Reading a helical face: an antibody against a TerB family protein

Consider an arginine standing on a helix, its positive charge held out where a binder can reach it. It belongs to a TerB family tellurite resistance protein from Maribacter sp., of which the sequence here may be one domain. In the starting model, two light-chain aspartates pair with that arginine, while the heavy chain lies over a greasier patch nearby. What should an antibody place on each part of this surface?

The target sequence: MENIKEKLHHNLGKLFYAVAMADKKIEVEEITVFKTEIRNRWGDPDVKQNELAVKGHHEIINVFTQLQAITAESDSCFNEFSEFYNEHKNLFSTDIKKRIWNTAQAIALSFAHKNKSELILLAKLKILLEK

The starting antibody, heavy-chain and light-chain variable domains: VH: QVQLQQSGPELVRPGVSVKISCKGSGYDFTDNFVHWVKQSHAESLEWIGVINISNQQTNYNQKFKDKATMTVDISSSTAYLELARLTSEDSAIYYCARLDPSINGLIYWGQGTLVTVSS VL: DIVMTQTPKFLLVSAGDKVTITCKASQSIDDDVTWYQQKPGQSPKLLIYYSHYRYAGVPDRFTGSGYGTDFTFTISTVQAEDLAVYFCQQYFDGRLTFGGGTKVEIK

Modelled complex:
């Protein structure tokens, strides 16, 4: 159960990186905005300070940052998420899919100009989540 | 158990190169990134860079860009650090380490490889 | 790069004393600070992540706090076995940096 939850957040990091990197450029200032978006949408505000459990939103942020640091390819990261989604559809409730979609749209708006590459990737994501 | 096994100590003359290996075992990794860290003395840890062992993508600390080359043998999942044109300033312990992205921390460390550059 | 300025460099204390170590980041890194202990002859060991969470098996006497640029690591009642060098670390922007280290010795 906990291992599957970590894999979900890990793969969300890949997805959100793919959206941000669709235009092949991420500025350092945009990483701060990304972290705020993930905390707001995926954070748990009631988590106790001394809790030892892994925080899911931290894994999303850290995977994104690691992929950005090595300039990972957007399409590769999206395909990895797609494979995970198709293998584990039962993890993706309607509420989770809506949250994923809203987060991806927010990232596309935040990471410079909404352009053709980002719109194509968002369209691919919408099709994937409707399966 | 996750373990990182590094190659043994090196005693070399100035001007030559050395290549350090780092091989992992214990197979439940959530990612494939290997970090390299230099320790010149007890109170000095310096990040050299990170390599993705699945595809060889790298990010270097600029300080080490002309000194260090990180590579990987993808088939064996073994990472390598090559240090070129050694001087006495390169004498240090070199660690490989793996980061846990859920906590953004280096939780698995190799035993370290001592490199000594003799005068 | 984000610079982590760690102070003090050296502490000589008695068993039972409180140890306080600080790190200041050159820009905000939110809560993304990690603290390591390195005992003589050993590899570094992670103690604290995300400013204040203890890693599994780390005793309660080790605590951390801070957000933004100013971070504190504390050993509430130092023990003889806590003789080590302590490091802060950030990886906020995908470029990892360490503080300069604090050597803690026990009288």
């Amino acid at each position: 159960m906990e291992n599957i939850k970590e894999k979900l957040h890990h793969n969300l990091g890949k997805l959100f990186y793919a959206v941000a990197m669709a235009d092949k450029k991420i500025e350092v200032e945009e990483i701060t905005v990304f972290k705020t978006e993930i905390r707001n949408r995926w954070g748990d505000p009631d988590v106790k300070q001394n809790e030892l459990a892994v925080k899911g939103h931290h894994e999303i942020i850290n995977v994104f940052t690691q992929l950005q640091a090595i300039t990972a390819e957007s399409d590769s990261c999206f395909n990895e998420f797609s494979e995970f989604y198709n293998e584990h559809k039962n993890l993706f409730s309607t509420d989770i899919k809506k949250r994923i979609w809203n987060t991806a749209q927010a990232i596309a708006l935040s990471f410079a100009h909404k352009n053709k590459s980002e719109l194509i990737l968002l369209a691919k994501l919408k099709i994937l989540l409707e399966k | 158990q996750v373990q990182l096994q590094q190659s043994g100590p090196e005693l070399v003359r100035p001007g030559v190169s050395v290549k350090i290996s780092c091989k992992g075992s214990g197979y439940d990794f959530t990612d494939n990134f290997v970090h390299w860290v230099k320790q010149s003395h007890a109170e000095s840890l310096e990040w050299i860079g990170v390599i993705n062992i699945s595809n060889q993508q790298t990010n270097y600390n600029q300080k080490f860009k002309d000194k260090a080359t990180m590579t990987v043998d993808i088939s064996s999942s073994t990472a390598y650090l090559e240090l070129a044109r050694l001087t006495s300033e390169d004498s240090a312990i070199y660690y490989c380490a793996r980061l846990d992205p859920s906590i953004n921390g280096l939780i698995y460390w190799g035993q370290g490889t001592l490199v000594t550059v003799s005068s | 790069d984000i610079v982590m300025t760690q102070t003090p460099k050296f502490l000589l204390v008695s068993a039972g004393d409180k140890v306080t170590i600080t790190c200041k980041a050159s820009q905000s890194i939110d809560d993304d600070v990690t603290w390591y202990q390195q005992k003589p002859g050993q590899s570094p060991k992670l103690l604290i992540y995300y400013s204040h969470y203890r890693y599994a098996g780390v005793p309660d006497r080790f605590t951390g706090s801070g957000y933004g640029t100013d971070f504190t690591f504390t050993i509430s009642t130092v023990q003889a076995e806590d003789l080590a060098v302590y490091f802060c670390q950030q990886y906020f922007d995908g470029r990892l940096t360490f503080g300069g280290g604090t050597k803690v010795e026990i009288k």

Residues are numbered sequentially along each chain. The arginine is target R39. Around it lie target I31, T32 and K35; further along come H58, E59 and N62, then T65, Q66, A69 and I70. Structures and binding effects alike are computed, taken from a model that predicts the complex and scores its interface; nothing here is measured.

The starting design is the first template. Each candidate changes the current template, and replaces it only if predicted to bind better.

Good or bad for predicted binding: heavy-chain F33W together with light-chain G94D? Result: Bad, by a wide margin, so the template stays. Heavy-chain F33, in CDR-H1, rests against target Q66 and I70. Light-chain G94, in CDR-L3, only brushes T65 and A69. With both changes the model finds no placement it trusts, so there are no new contacts to read. Tryptophan's extra bulk may be too much for the space phenylalanine fills, but the pair does not show which change does the harm.

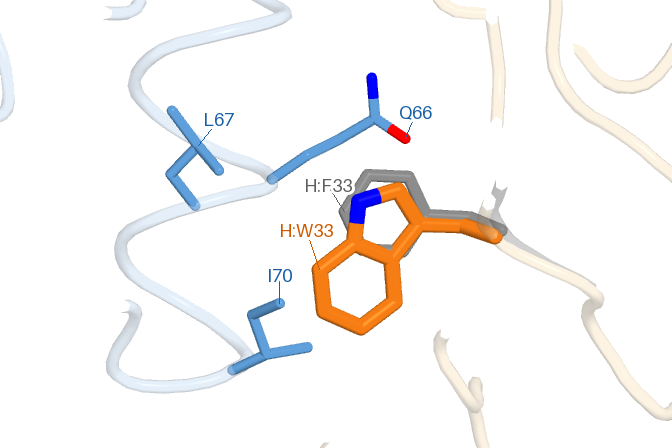
Heavy-chain F33W laid onto the earlier pose, with the old side chain in gray, the new one in orange and target Q66, L67 and I70 in blue. The close-ups each come from a single predicted structure, whose polar contacts are dashed; the text follows the consensus of the predictions, so the two can differ.

I was wondering whether you might tell me if heavy-chain F33L, joined by light-chain R54Q, makes this a weaker binder of the target. Result: Not weaker in the prediction, just about equivalent, and the template stays. Leucine at heavy-chain 33 still lies against target Q66 and I70. Light-chain position 54, in CDR-L2, has no lasting contact with the target before or after. Elsewhere, light-chain Y91 gains contacts with T65 and Q66, while heavy-chain P101 and S102 lose theirs with V63 and E59. Leucine is also nonpolar and fairly large, which probably lets it stand in for phenylalanine.

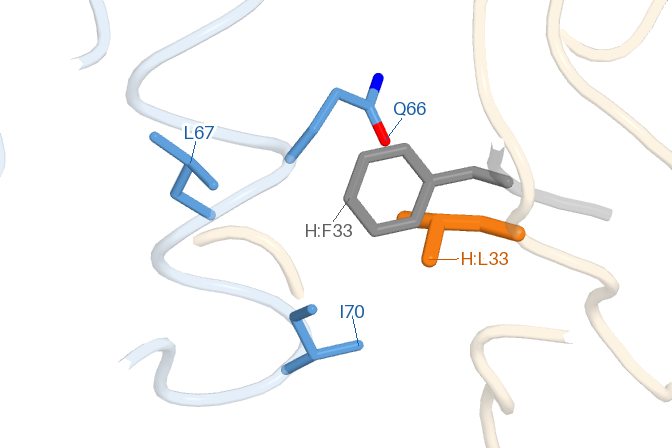
Heavy-chain F33L beside target Q66, L67 and I70.

Could you be kind and say whether, after heavy-chain L99V and S102G, the binder is expected to attach to the target better than before? Result: Yes, it is predicted to attach better, and this candidate becomes the template. Both positions are in CDR-H3. L99 touches target Q66 only lightly, and V99 does much the same while also grazing N62. S102 rests its side chain on E59; G102 has no side chain to offer, but its backbone hydrogen-bonds to E59. Nearby, the backbone bond to N62 passes from heavy-chain P101 to I103, and light-chain Y53 now leans on H58. Smaller side chains may let the loop settle closer, though the two changes cannot be credited separately.

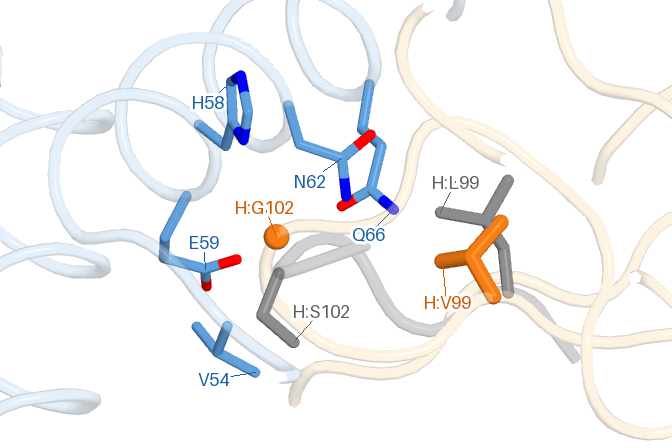
Heavy-chain L99V and S102G near target V54, H58, E59, N62 and Q66.

Is it correct to say that the variant with heavy-chain F33R and N59Q outperforms the template in predicted binding? Result: Incorrect; it is predicted to fall far behind, and the template stays. F33 again starts out against target Q66 and I70. N59, in CDR-H2, uses its side chain to hydrogen-bond to the backbone of A69 and also rests on that residue. After the changes, neither position has a reliable modelled placement. A charged arginine is a poor partner for nonpolar I70, which may be part of the trouble, but the glutamine cannot be cleared of blame.

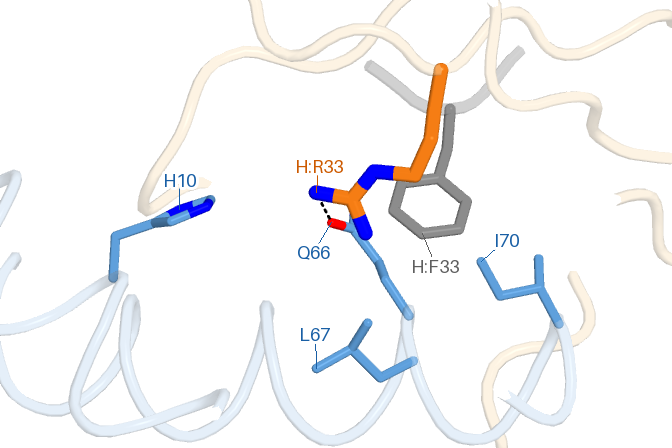
Heavy-chain F33R near target H10, Q66, L67 and I70.

Good or bad for predicted binding: light-chain F92Q with light-chain G94I? Result: Bad, and heavily so; the template is kept. Both residues are in CDR-L3. F92 lies over target I31 and K35, and its backbone hydrogen-bonds to K35. G94 only skims T65 and A69. The model gives no dependable arrangement for the changed pair. Glutamine is polar and has no aromatic ring, so it probably covers I31 less well, but the isoleucine came along with it and its share is unknown.

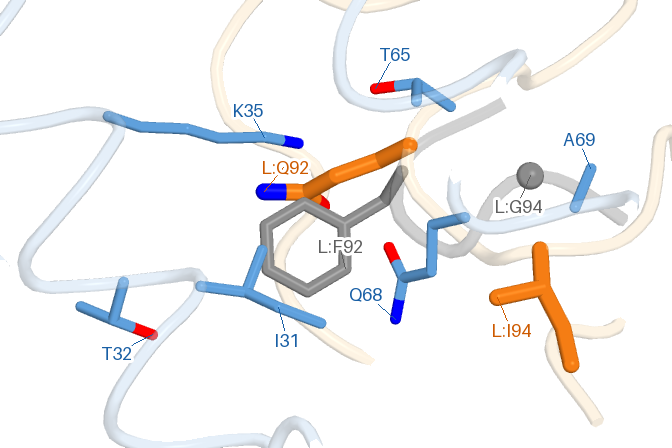
Light-chain F92Q and G94I near target I31, T32, K35, T65, Q68 and A69.

I was wondering whether you might tell me if heavy-chain F33T, on its own, makes this a weaker binder of the target. Result: Yes, a far weaker binder by prediction, and the template stays. This time nothing else changes, so the loss belongs to position 33. Phenylalanine's contact with target Q66 and I70 gives way to a threonine the model cannot place with any certainty. Threonine is smaller and more polar than phenylalanine or leucine, and so likely fills this nonpolar spot poorly.

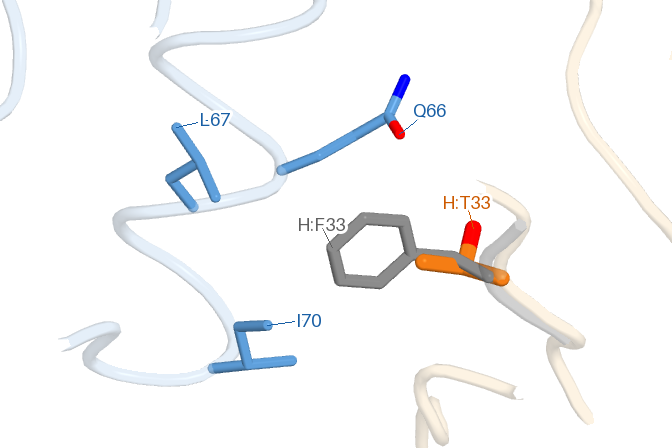
Heavy-chain F33T near target Q66, L67 and I70.

Could you be kind and say whether, after heavy-chain V50I and light-chain F92S, the binder is expected to attach better than before? Result: No, it is predicted to attach much less well, so the template is unchanged. Heavy-chain position 50, in CDR-H2, goes from grazing target I70 to grazing Q66, A69 and I70. Light-chain S92 keeps the backbone hydrogen bond to K35 but loses the side-chain contact with I31 and K35. That suggests the backbone bond is not enough without a large side chain over it, though V50I may also contribute.

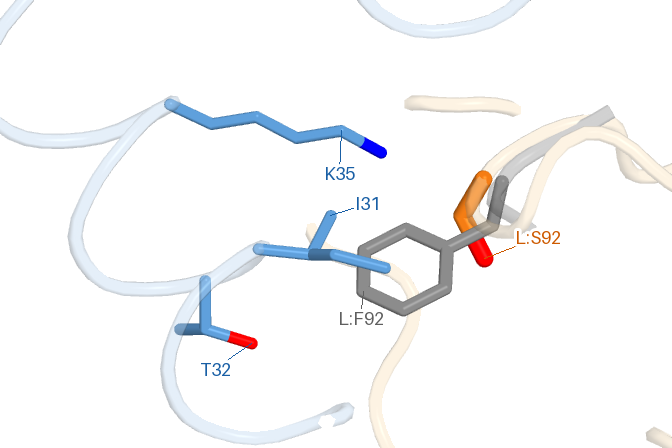
Light-chain F92S near target I31, T32 and K35.

Is it correct to say that the light-chain D30L variant outperforms the template in predicted binding? Result: Correct; it is predicted to do better, and it becomes the template. D30, in CDR-L1, forms a salt bridge with target R39. L30 gives that up and lies against T32 and K35 instead. Light-chain F92 also reaches T32, while heavy-chain G102 loses its backbone bond to E59. This is a single change, so the gain is its own: nonpolar contact here seems to be worth more than that one charge pair.

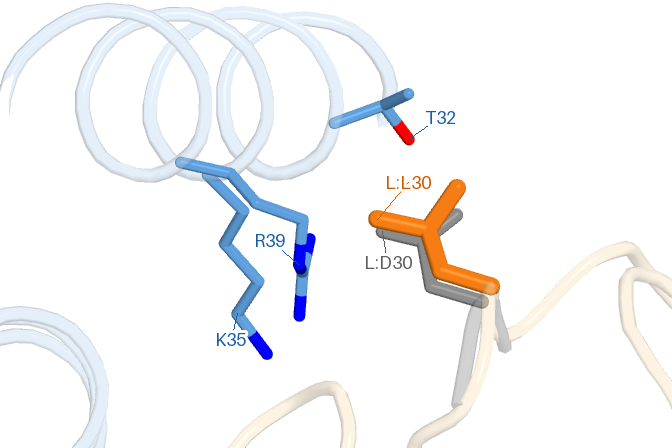
Light-chain D30L near target T32, K35 and R39.

Good or bad for predicted binding: heavy-chain I103T with light-chain D93T? Result: Neither good nor bad; the prediction is about level, and the template stays. Heavy-chain I103, in CDR-H3, hydrogen-bonds through its backbone to target N62, whereas T103 merely grazes N62. Light-chain D93, in CDR-L3, has only light contacts, but T93 settles against I31. Heavy-chain P101 picks up a backbone bond to N62, and light-chain D32 forms a salt bridge with R39. Losses and gains may simply offset each other.

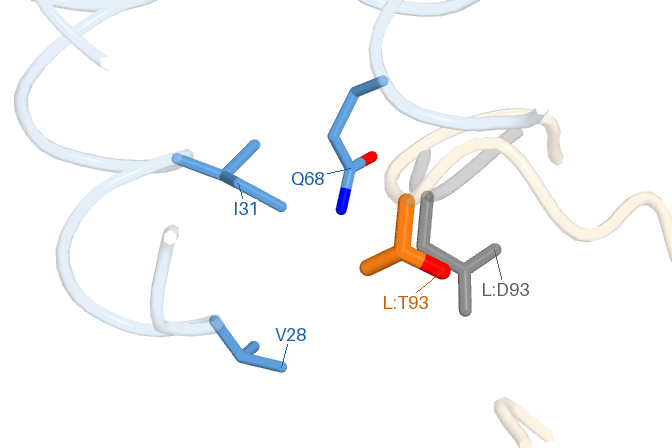
Light-chain D93T near target V28, I31 and Q68.

I was wondering whether you might tell me if heavy-chain G102S plus light-chain F92I makes this a weaker binder of the target. Result: Yes, a plainly weaker binder in the prediction; the template holds. S102 now rests on target K55, where G102 had only loose contacts. I92 keeps its backbone bond to K35 and its contact with T32 and K35, but no longer lies against I31. Isoleucine lacks phenylalanine's flat ring and may cover this patch less fully. The two changes remain entangled.

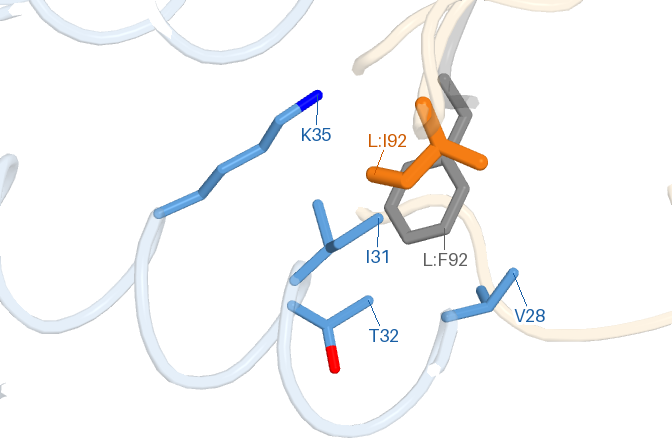
Light-chain F92I near target V28, I31, T32 and K35.

Could you be kind and say whether, after heavy-chain Q57M and P101N, the binder is expected to attach better than before? Result: Yes, it is predicted to attach better, and this candidate becomes the template. In CDR-H2, M57 rests on target I70 just as Q57 did. In CDR-H3, P101 lies against E59; N101 keeps that contact and adds a hydrogen bond to E6. The backbone bond from heavy-chain G102 to E59 also returns. Asparagine's polar side chain can bond to an acidic residue where proline's cannot, which may explain some of the gain, but M57 arrived at the same time.

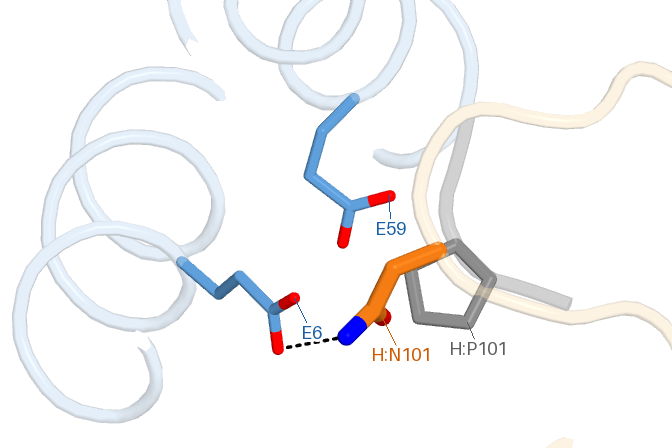
Heavy-chain P101N near target E6 and E59.

Is it correct to say that the variant with heavy-chain V99H and light-chain Y91T outperforms the template in predicted binding? Result: Incorrect; it is predicted to do worse, and the template stays. H99 makes firmer contact with target Q66 than V99 did. Light-chain Y91, in CDR-L3, lies against T65, while T91 only grazes T65 and K35. Losing tyrosine's broad ring may cost more than the histidine brings, though the pair cannot settle it.

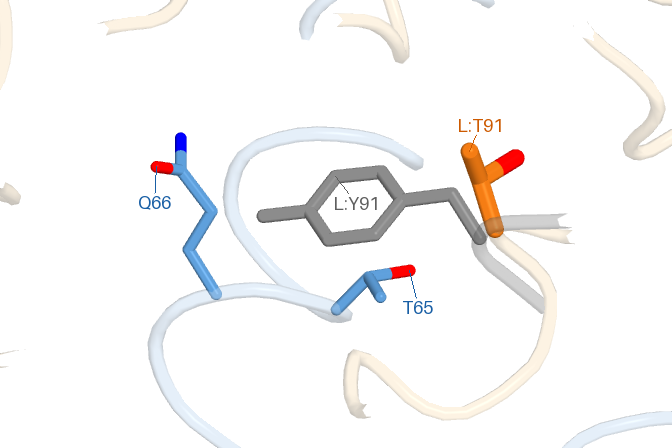
Light-chain Y91T near target T65 and Q66.

Good or bad for predicted binding: heavy-chain G102E with light-chain Y53N? Result: Bad, plainly though not drastically, and the template is kept. G102 offers a backbone hydrogen bond to target E59; E102 instead brings a negative charge close to that negative residue. Light-chain Y53, in CDR-L2, rests on H58, and N53 has no lasting contact. Repulsion between like charges is a likely contributor, alongside the lost tyrosine.

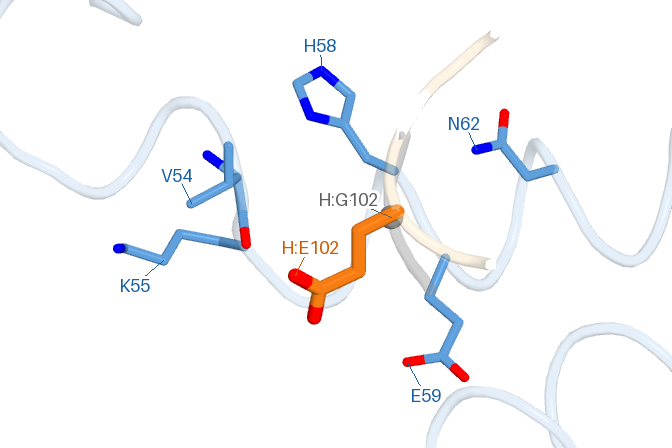
Heavy-chain G102E near target V54, K55, H58, E59 and N62.

I was wondering whether you might tell me if light-chain L30A with light-chain Y49V makes this a weaker binder of the target. Result: Yes, a far weaker binder by prediction, and the template stays. L30 lies against target T32 and K35; A30 has no lasting contact. Y49, a framework residue, grazes H58, and V49 grazes V54 instead. Alanine is probably too short to replace leucine's contact, though Y49V may share the blame.

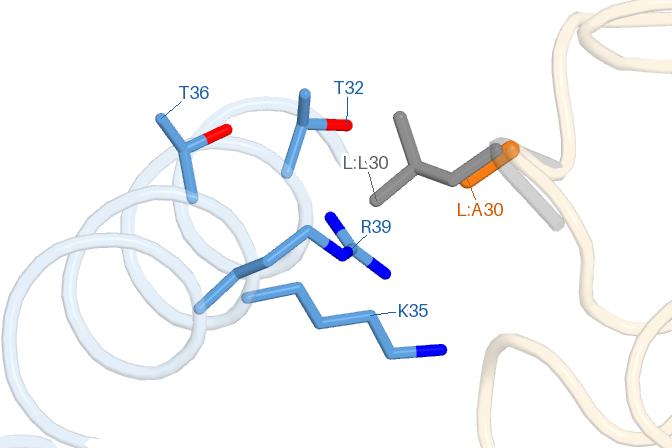
Light-chain L30A near target T32, K35, T36 and R39.

The overall best is therefore the template carrying heavy-chain L99V, S102G, Q57M and P101N with light-chain D30L. It is predicted to bind far better than the starting design.

The final antibody, heavy-chain and light-chain variable domains: VH: QVQLQQSGPELVRPGVSVKISCKGSGYDFTDNFVHWVKQSHAESLEWIGVINISNQMTNYNQKFKDKATMTVDISSSTAYLELARLTSEDSAIYYCARVDNGINGLIYWGQGTLVTVSS VL: DIVMTQTPKFLLVSAGDKVTITCKASQSILDDVTWYQQKPGQSPKLLIYYSHYRYAGVPDRFTGSGYGTDFTFTISTVQAEDLAVYFCQQYFDGRLTFGGGTKVEIK

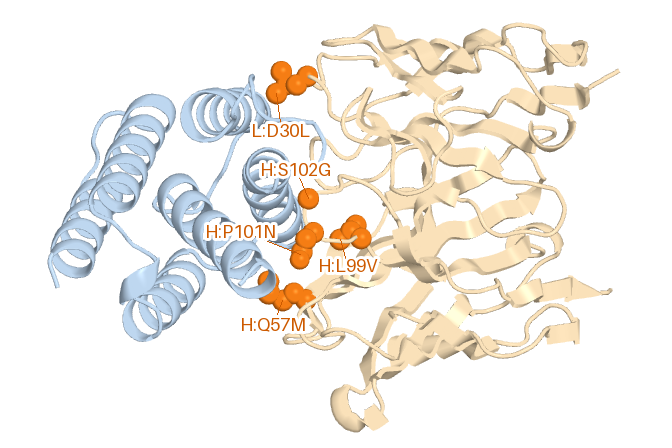
The whole final complex, with the target in pale blue, the binder in pale orange and the side chains that differ from the start shown as orange spheres.

What, then, does this target want from a binder? Over target Q66 and I70, the predictions favor a fairly large nonpolar side chain at heavy-chain 33: phenylalanine, with leucine about as good in a paired test. Threonine alone is a large loss, and tryptophan and arginine fare badly in pairs. Over I31, T32 and K35, they favor phenylalanine at light-chain 92, since every candidate that replaces it does worse, always with a second change. Leucine at light-chain 30 suits T32 and K35 better than aspartate, while light-chain D31 still pairs with R39 and D32 with K35.

Near E59, glycine at heavy-chain 102 looks like the safer choice, and added negative charge is best avoided. Asparagine at heavy-chain 101 can reach E6, though its benefit is not separated from that of M57. Keeping light-chain Y53 on H58 and Y91 on T65 also seems prudent, with the same doubt, because each was tested only alongside another change.